Mutating a minibinder against the EXLDI protein

The target was the EXLDI protein from Actinomycetes, or possibly one domain of it.

Target sequence: MCITMLIVMATRNVYVSDDDAELFSEAAELGGGLSPAVASGLRLFVEAKHRESAGLARVELDVDEGGVTVTKRFLGRRLLKHRQQSEQHLVVTEIFETARQQFAVYVRNIPTWTFTGLRSDGAGWGPADYEAVVRSLRIFPTSEDLKGVLTTEQWAAFERASEGQLVEDLDI

Starting binder sequence: GIDVEVIVDGNAAGMDARVRIYIRVNGRWLPILTPREAEKDTEDLLDVAKTEEDRRALREILRAVRRARRELRRAAQ

Computed backbone of the complex, before any changes:
């Protein structure tokens, strides 16, 4: 079976095998015609291929909410990982661009105590001392919403990352 | 030397997502973490460590945490 699709400047033919005949009939019925069904399917396919080439992956993050650790999952790519060390903490900020073109900012506040140094009073951390490292995730609809939460240095790095200036593609 | 001990505490019946890792270094306890947190935070601390002594300790901790996570995955199969 040969199905002709008419596009602006050209007609294109698609051979439909016997194995696929029922699929094409069902798609045409569901899509209000074969041409719109095929166009919808191709758009989804092209979008999926673009997502794959854009480096989108499944991201899983542990977030502290009300004393409970919750795992959050989304499709995205990491644009920036920034570390800021103080005397007692390492603050790690990771910014992701999600598949819906939003921005997820994940912040971890990690104690930096040395392995011979402990709490200031000399006591060790015991099994009963459940202090969760604060881990937060905030979602921002646009990159401009990030300006209020990023330092000037982080913002400059984010802009370079958004323009692909912090990522090198290797043909290996 | 540096003595590192990793203890895994979790519900064996369900492999509860509330599994906790307790790390003891030279007789002292570190903060209590989930397995993912223990590995991720240790990696980030190692990346910024300034002395070879701290790096050596963090490598030992990271090795122990990774071993524990492998054992947890095998037990969950």
């Amino acid at each position: 079976m040969c199905i002709t699709m008419l596009i602006v400047m050209a007609t294109r033919n698609v051979y439909v095998s016997d194995d696929d005949a029922e699929l094409f009939s069902e798609a045409a019925e569901l899509g209000g015609g074969l041409s719109p069904a095929v166009a919808s399917g191709l758009r989804l396919f092209v979008e999926a291929k673009h997502r794959e080439s854009a480096g989108l992956a499944r991201v899983e993050l542990d977030v502290d909410e009300g004393g409970v650790t919750v795992t959050k999952r989304f499709l995205g790519r990491r644009l920036l990982k920034h570390r800021q060390q103080s005397e007692q903490h390492l603050v790690v900020t990771e910014i992701f661009e999600t598949a819906r073109q939003q921005f997820a900012v994940y912040v971890r506040n990690i104690p930096t105590w040395t392995f011979t140094g402990l709490r200031s009073d000399g006591a060790g951390w015991g099994p009963a001392d459940y202090e969760a490292v604060v881990r937060s995730l905030r979602i921002f609809p646009t990159s401009e919403d990030l300006k209020g939460v990023l330092t000037t240095e982080q913002w400059a790095a984010f802009e370079r990352a958004s323009e692909g200036q912090l990522v090198e593609d290797l043909d290996i | 030397g540096i003595d590192v001990e990793v203890i895994v505490d979790g519900n064996a019946a369900g492999m509860d997502a509330r599994v906790r890792i307790y790390i003891r270094v030279n007789g002292r306890w570190l903060p209590i973490l989930t397995p993912r947190e223990a590995e991720k935070d240790t990696e980030d601390l190692l990346d910024v460590a300034k002395t070879e002594e701290d790096r050596r300790a963090l490598r030992e901790i990271l090795r122990a945490v990774r071993r524990a996570r492998r054992e947890l995955r095998r037990a969950a199969q």

All structures and binding effects here were predicted by a model, and experiments might show something different.

1. The first variant paired the binder mutations Ile32Gln and Asp41Glu. Ile32, in a loop, had rested against target Tyr130, while Asp41, in the first helix, had formed salt bridges with target Arg108 and Arg135 and touched Ile110. The variant was predicted to bind far worse than the starting design, which remained the incumbent. No reliable pose emerged. Glutamate keeps the charge but reaches farther, which may have spoiled the fit, though either mutation could have been responsible.

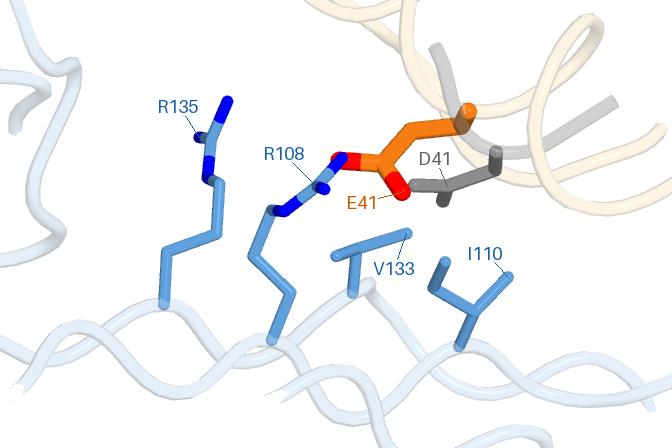
Asp41Glu beside target Arg108, Ile110 and Arg135, with the old side chain gray, the new one orange and target residues blue. The close-ups each come from a single predicted structure, whose polar contacts are dashed; some don't hold up in repeat predictions, and the text doesn't count them.

2. Next came Arg36Leu and Ala57Glu. Arg36, in the first helix, had paired with target Glu60 and Asp62; Ala57, in the second, had no lasting target contact. This variant came out behind in the prediction and was dropped. Its placement was uncertain, but leucine cannot form salt bridges, so losing the arginine was the likelier cause.

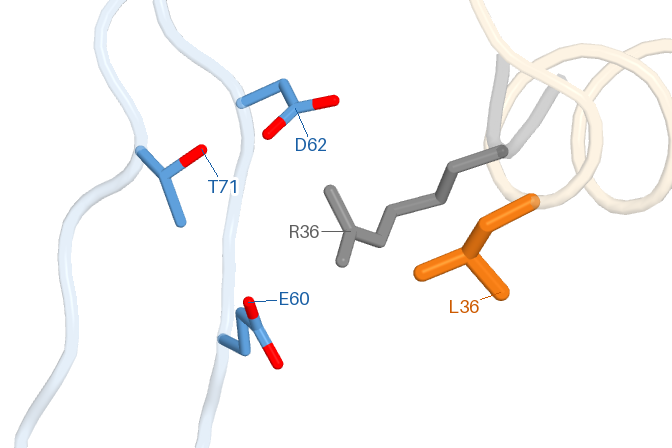
Arg36Leu with target Glu60, Asp62 and Thr71.

3. Glu37Asp and Lys40Ile both altered the first helix. Glu37 had bridged to target Arg135 while lying near the acidic Asp62 and Asp64. Lys40 had similarly bridged to target Glu94 while lying against the basic Arg108. The pair was predicted to be very harmful and was discarded. The model could not place the binder with confidence. Possibly the salt bridges were lost while aspartate kept the repulsive negative charge.

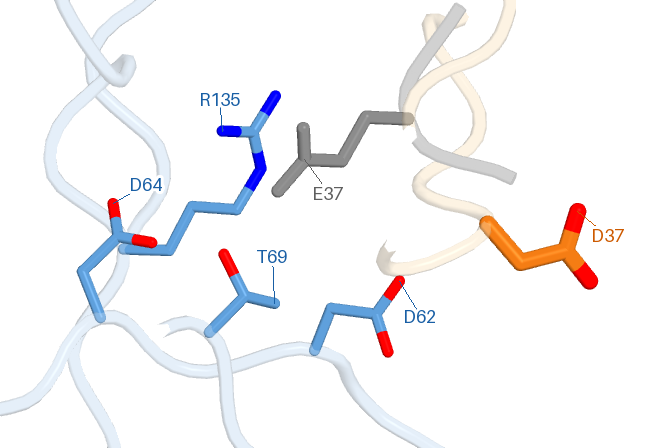
Glu37Asp, overlaid on the earlier pose, with target Asp62, Asp64 and Arg135.

4. Tyr22Arg changed a second-strand residue that had leaned on target Pro127 and Tyr130, and Asp41Tyr replaced the partner of target Arg108 and Arg135. The variant fell far behind the incumbent in the prediction. It had no dependable pose. Removing an aromatic contact and putting a bulky neutral ring between arginines could each have been costly.

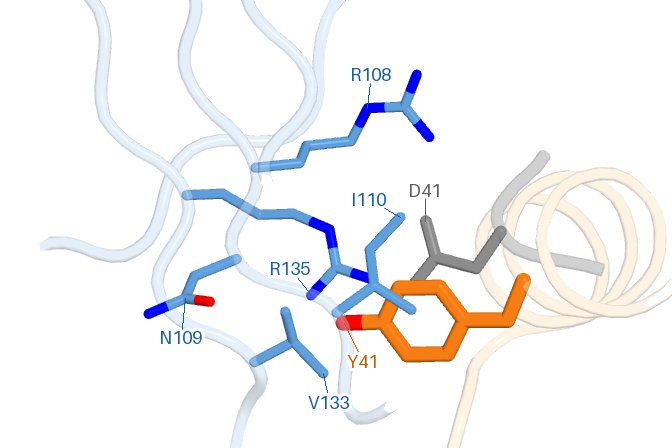
Asp41Tyr, overlaid on the earlier pose, with target Arg108, Ile110 and Arg135.

5. Leu33Phe enlarged a loop residue that had only grazed target Val133 and Arg135, while Leu58Val shortened a second-helix residue lying against target Phe115. Binding was predicted to be worse, so the incumbent stayed. With the pose unresolved, crowding at position 33 and lost hydrophobic reach at 58 were only guesses.

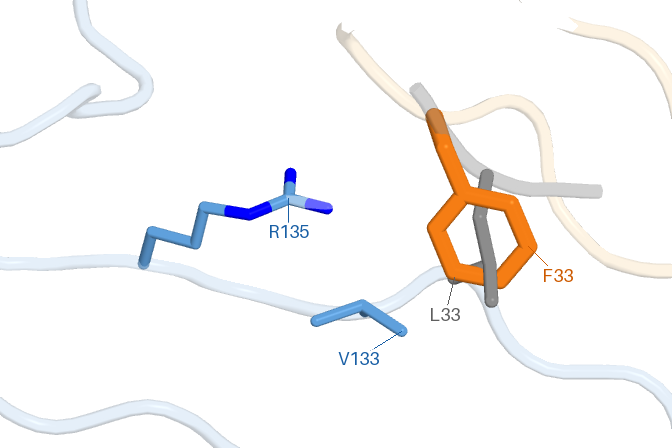
Leu33Phe with target Val133 and Arg135.

6. Leu33Thr was combined with Glu37Asn. Leu33 had sat at the edge of target Val133 and Arg135, and Glu37 between target Arg135 and the acids Asp62 and Asp64. The variant came out ahead in the prediction and became the incumbent. Thr33 brushed target Tyr130 and Arg135, and Asn37 hydrogen-bonded to Arg135. Binder Val48 gained contact with target Gln85, although binder Asp41 lost its bridge to Arg135. A neutral amide plausibly kept a polar link while relieving repulsion, but its share of the gain was not isolated.

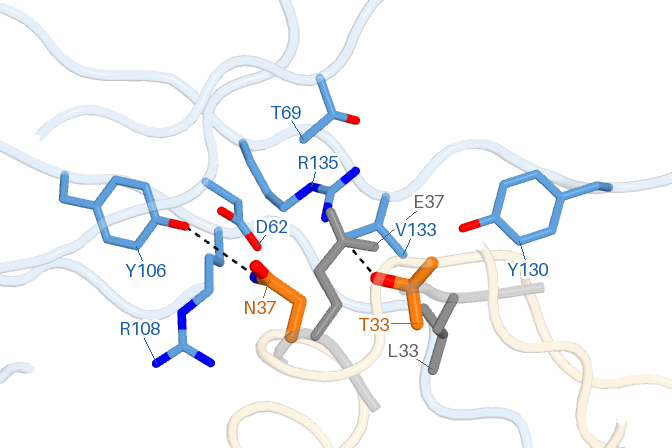
Glu37Asn and Leu33Thr with target Asp62, Tyr130, Val133 and Arg135.

7. Leu30Phe and Asp41Trp introduced aromatic rings. Loop residue Leu30 had lightly touched target Leu118 and Trp125, while Asp41 still bridged to target Arg108 and contacted Ile110. The mutations were predicted to be very harmful and were not kept. No trustworthy complex resulted; tryptophan probably suited the charged site poorly, being large and neutral.

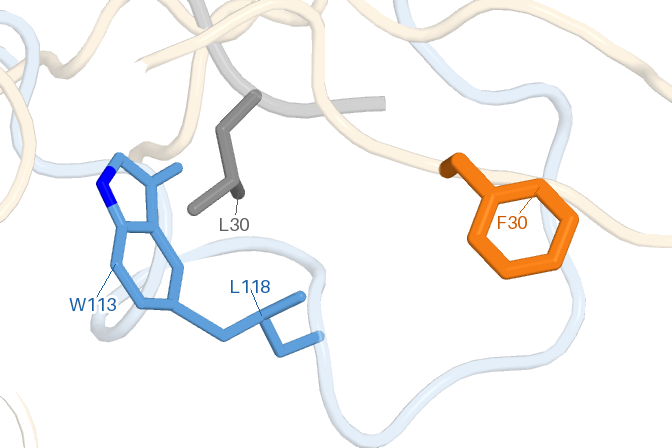
Leu30Phe, overlaid on the earlier pose, with target Trp113 and Leu118.

8. Arg20Lys altered a second-strand residue hydrogen-bonded to target Thr69, and Asp41Ile replaced the acid beside target Arg108 and Ile110. This variant was predicted to bind far worse and was rejected. The pose was again uncertain. Glutamate, tyrosine, tryptophan and isoleucine at 41 had now all accompanied large losses, suggesting a need for both aspartate's charge and its short length, although each came with another mutation.

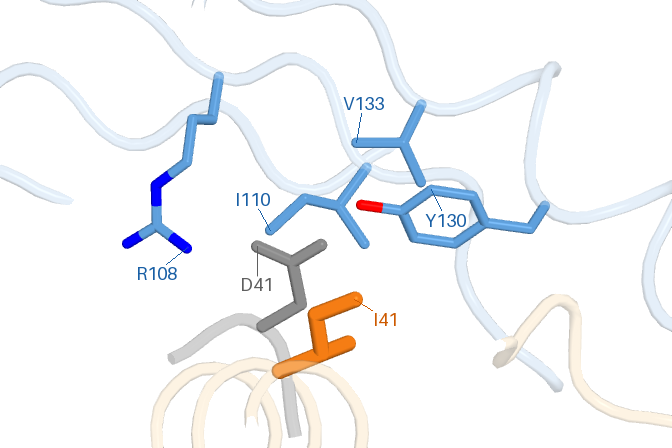
Asp41Ile with target Arg108, Ile110 and Val133.

9. Arg28Met and Leu30Val lay in the same loop. Both original residues had skimmed target Trp125, and Leu30 also Leu118. The prediction put the variant behind, leaving the incumbent unchanged. The binder shifted, with Met28 against target Gly117, Val30 still grazing Trp125 and Trp29 meeting target Pro127. Polar links disappeared from binder Thr34, Arg36 and Asp54 to target Asp62, Glu60 and Arg119, respectively, which may have outweighed the new packing.

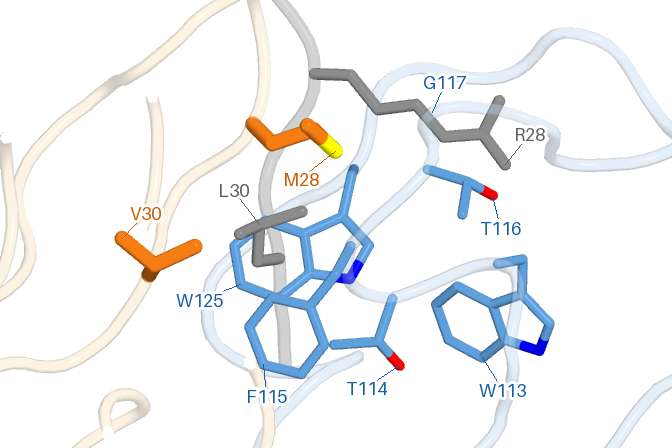
Arg28Met and Leu30Val, with the old binder laid onto the new pose, near target Trp113, Gly117 and Trp125.

10. Arg20Ala and Asn37Thr replaced residues hydrogen-bonded to target Thr69 and Arg135, respectively. The pair was predicted to be harmful and was set aside. In a shifted pose, Ala20 made no stable contact and Thr37 only brushed target Asp62, Tyr106 and Arg135. Binder Asp41 gained target Val133, while binder Val25 left target Leu118. The shorter side chains apparently could not sustain the hydrogen bonds.

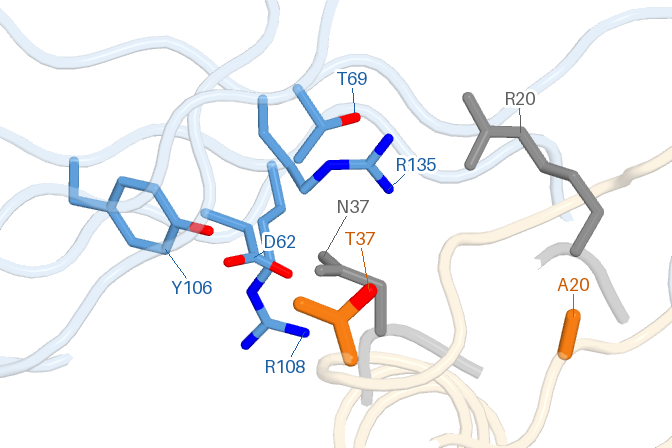
Asn37Thr and Arg20Ala with target Asp62, Thr69, Tyr106 and Arg135.

11. Leu30Lys and Pro31Lys added positive charge to the loop. Leu30 had been marginally in touch with target Leu118 and Trp125, and Pro31 had nestled against target Trp125 and Tyr130. Predicted binding was far worse, and the incumbent stood. No convincing pose was found. Flexible, charged lysines may have been poor substitutes for nonpolar packing and proline's rigidity.

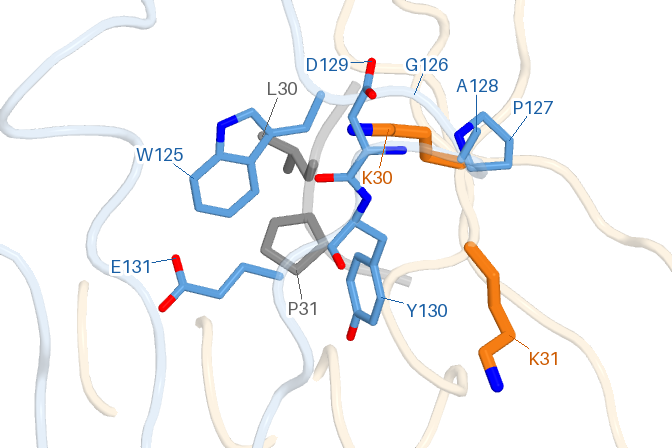
Leu30Lys and Pro31Lys, overlaid on the earlier pose, with target Trp125, Pro127 and Tyr130.

12. Leu45Met and Val48Pro changed the first helix, where Leu45 had contacted target Leu90, Ile110 and Thr112, and Val48 target Gln85 and Leu90. The variant came out behind in the prediction and was dropped. Met45 met target Ile110 and Phe115, while Pro48 retained only Leu90. Binder Asn37 and Asp41 gained polar links to target Asp62 and Arg135, respectively, but binder Asp47 lost its salt bridge with target Arg83. Proline, lacking a backbone amide hydrogen, may have distorted the helix near Asp47.

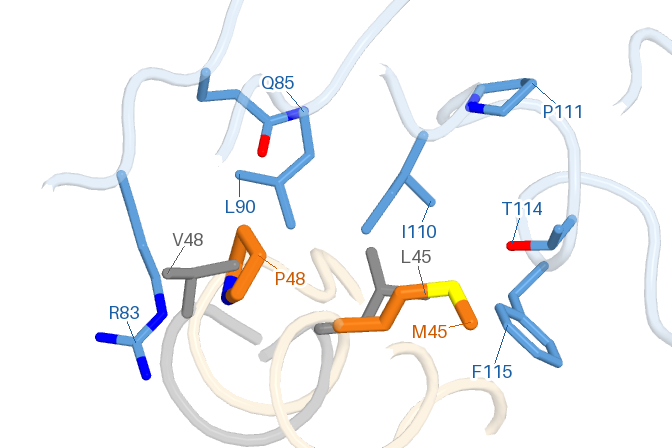
Leu45Met and Val48Pro with target Arg83, Gln85, Leu90, Ile110 and Phe115.

13. Ile32Glu was tried with Lys40Asn. Ile32 had made a backbone hydrogen bond with target Tyr130, and Lys40 had bridged to target Glu94 while pressing against Arg108. This variant was predicted to bind better and took over as incumbent. Glu32 had no persistent contact, and Asn40 just reached target Arg108. Target Arg119 gained binder Asn26 as a neighbor but lost its bridge to binder Asp54. A like-charge pairing had gone, but so had favorable interactions, so the contacts did not clearly explain the gain.

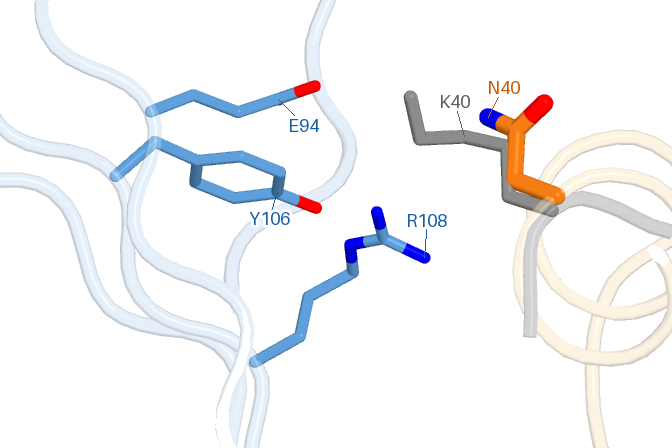
Lys40Asn with target Glu94, Tyr106 and Arg108.

14. Trp29Val shrank a loop residue then in light contact with target Tyr130, and Arg36His replaced the partner of target Glu60 and Asp62. Together they were predicted to be very harmful and were discarded. The binder had no reliable placement. Histidine is shorter than arginine and mostly uncharged, so, as with leucine, lost salt bridges were a likely contributor.

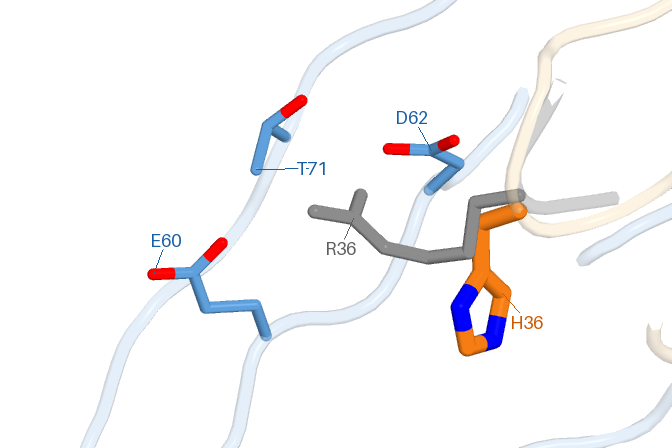
Arg36His, overlaid on the earlier pose, with target Glu60, Asp62 and Thr71.

15. Ile2Val and Asn40Arg changed residues that had scarcely reached target Phe115 and Arg108, respectively. The pair was predicted to be harmless but no real help, so the incumbent was retained. Val2 made no lasting contact, and Arg40 lay against target Arg108 despite their like charges. Binder Thr33 gained a hydrogen bond to target Arg135, while binder Asn26 left target Arg119. Positive charge at 40 thus seemed tolerable, arguing against charge relief as the whole explanation for variant 13.

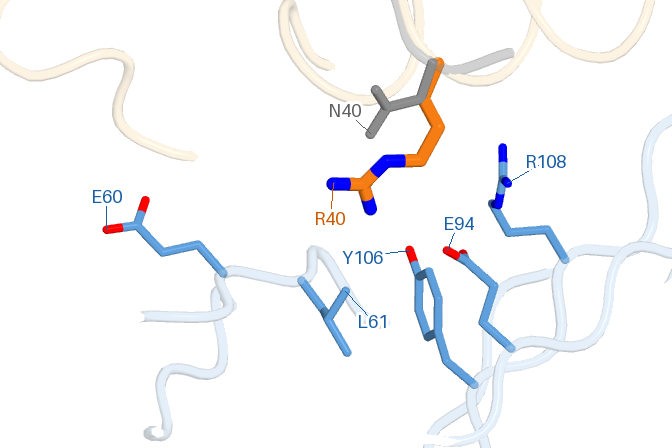
Asn40Arg with target Glu60, Glu94, Tyr106 and Arg108.

16. Glu39Leu changed a first-helix residue with no steady partner, and Asp54Tyr a second-helix residue at the fringe of target Thr114, Phe115 and Thr116. The variant came out far ahead in the prediction and became the incumbent. Leu39 remained out of contact, but Tyr54 packed against target Trp113 and Thr114 and hydrogen-bonded to the backbone of Thr112. As the pose shifted, binder Val25 traded target Leu118 for packing and a backbone hydrogen bond with Tyr130. Binder Arg28 took up Leu118, and Asn26 left target Arg119. Tyrosine's ring and hydroxyl offered the likeliest explanation, though Leu39 could have contributed, perhaps by stabilizing the helix.

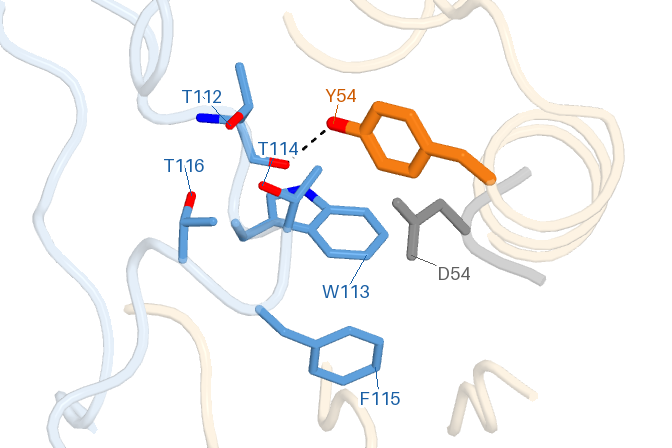
Asp54Tyr with target Thr112, Trp113, Thr114 and Phe115.

17. Asn26Lys altered a loop residue that had brushed target Phe115. Alongside it, Asp44Trp replaced a first-helix acid that had bridged to target Lys81, Arg83 and Arg108 and touched Val92. The variant was predicted to bind far worse and was not kept. It lacked a credible pose, probably because a large neutral ring could not satisfy that basic cluster.

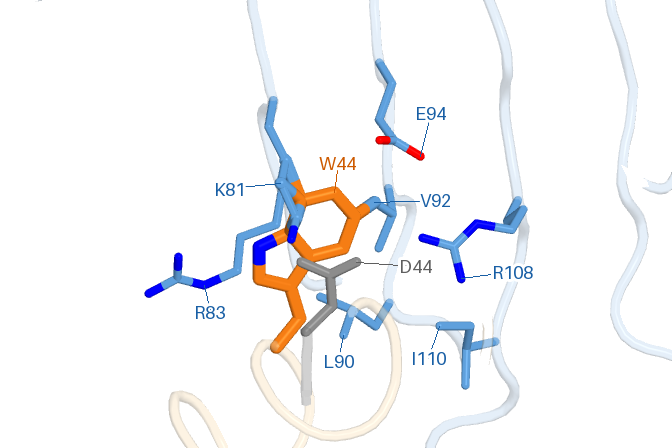
Asp44Trp with target Lys81, Arg83, Val92 and Arg108.

The best design overall was variant 16, carrying Ile32Glu, Leu33Thr, Glu37Asn, Glu39Leu, Lys40Asn and Asp54Tyr. It was predicted to bind far better than the starting design, with a confidently modelled interface.

Final binder sequence: GIDVEVIVDGNAAGMDARVRIYIRVNGRWLPETTPRNALNDTEDLLDVAKTEEYRRALREILRAVRRARRELRRAAQ

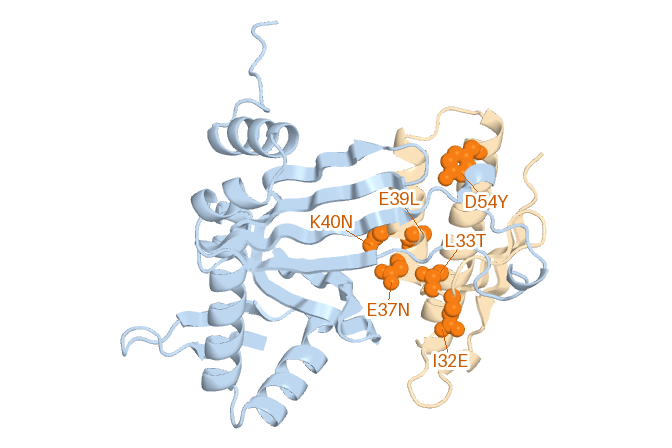
The final complex, with the target pale blue, the binder pale orange and side chains that differ from the start as orange spheres.

Although mutations were always tested in pairs, the predictions favored a first helix matched to the target's charges. That meant aspartates at binder positions 41, 44 and 47 facing target Lys81, Arg83, Arg108 and Arg135, and arginine at 36 facing target Glu60 and Asp62. A neutral amide suited position 37, between target Asp62 and Arg135, while 40 accepted asparagine or arginine. Nonpolar Leu45 and Val48 covered the patch around target Leu90.

The predictions also favored packing around target Trp113 and Tyr130. Binder Tyr54, Leu58 and Ile61 met Trp113, Val25 and Leu30 touched both rings, and Trp29 and Pro31 lay along the target loop containing Tyr130. The changes to avoid, by the same predictions, were replacing Asp41 (even with glutamate), removing the charge at 36 or 44, putting lysines at 30 and 31, and placing proline at 48.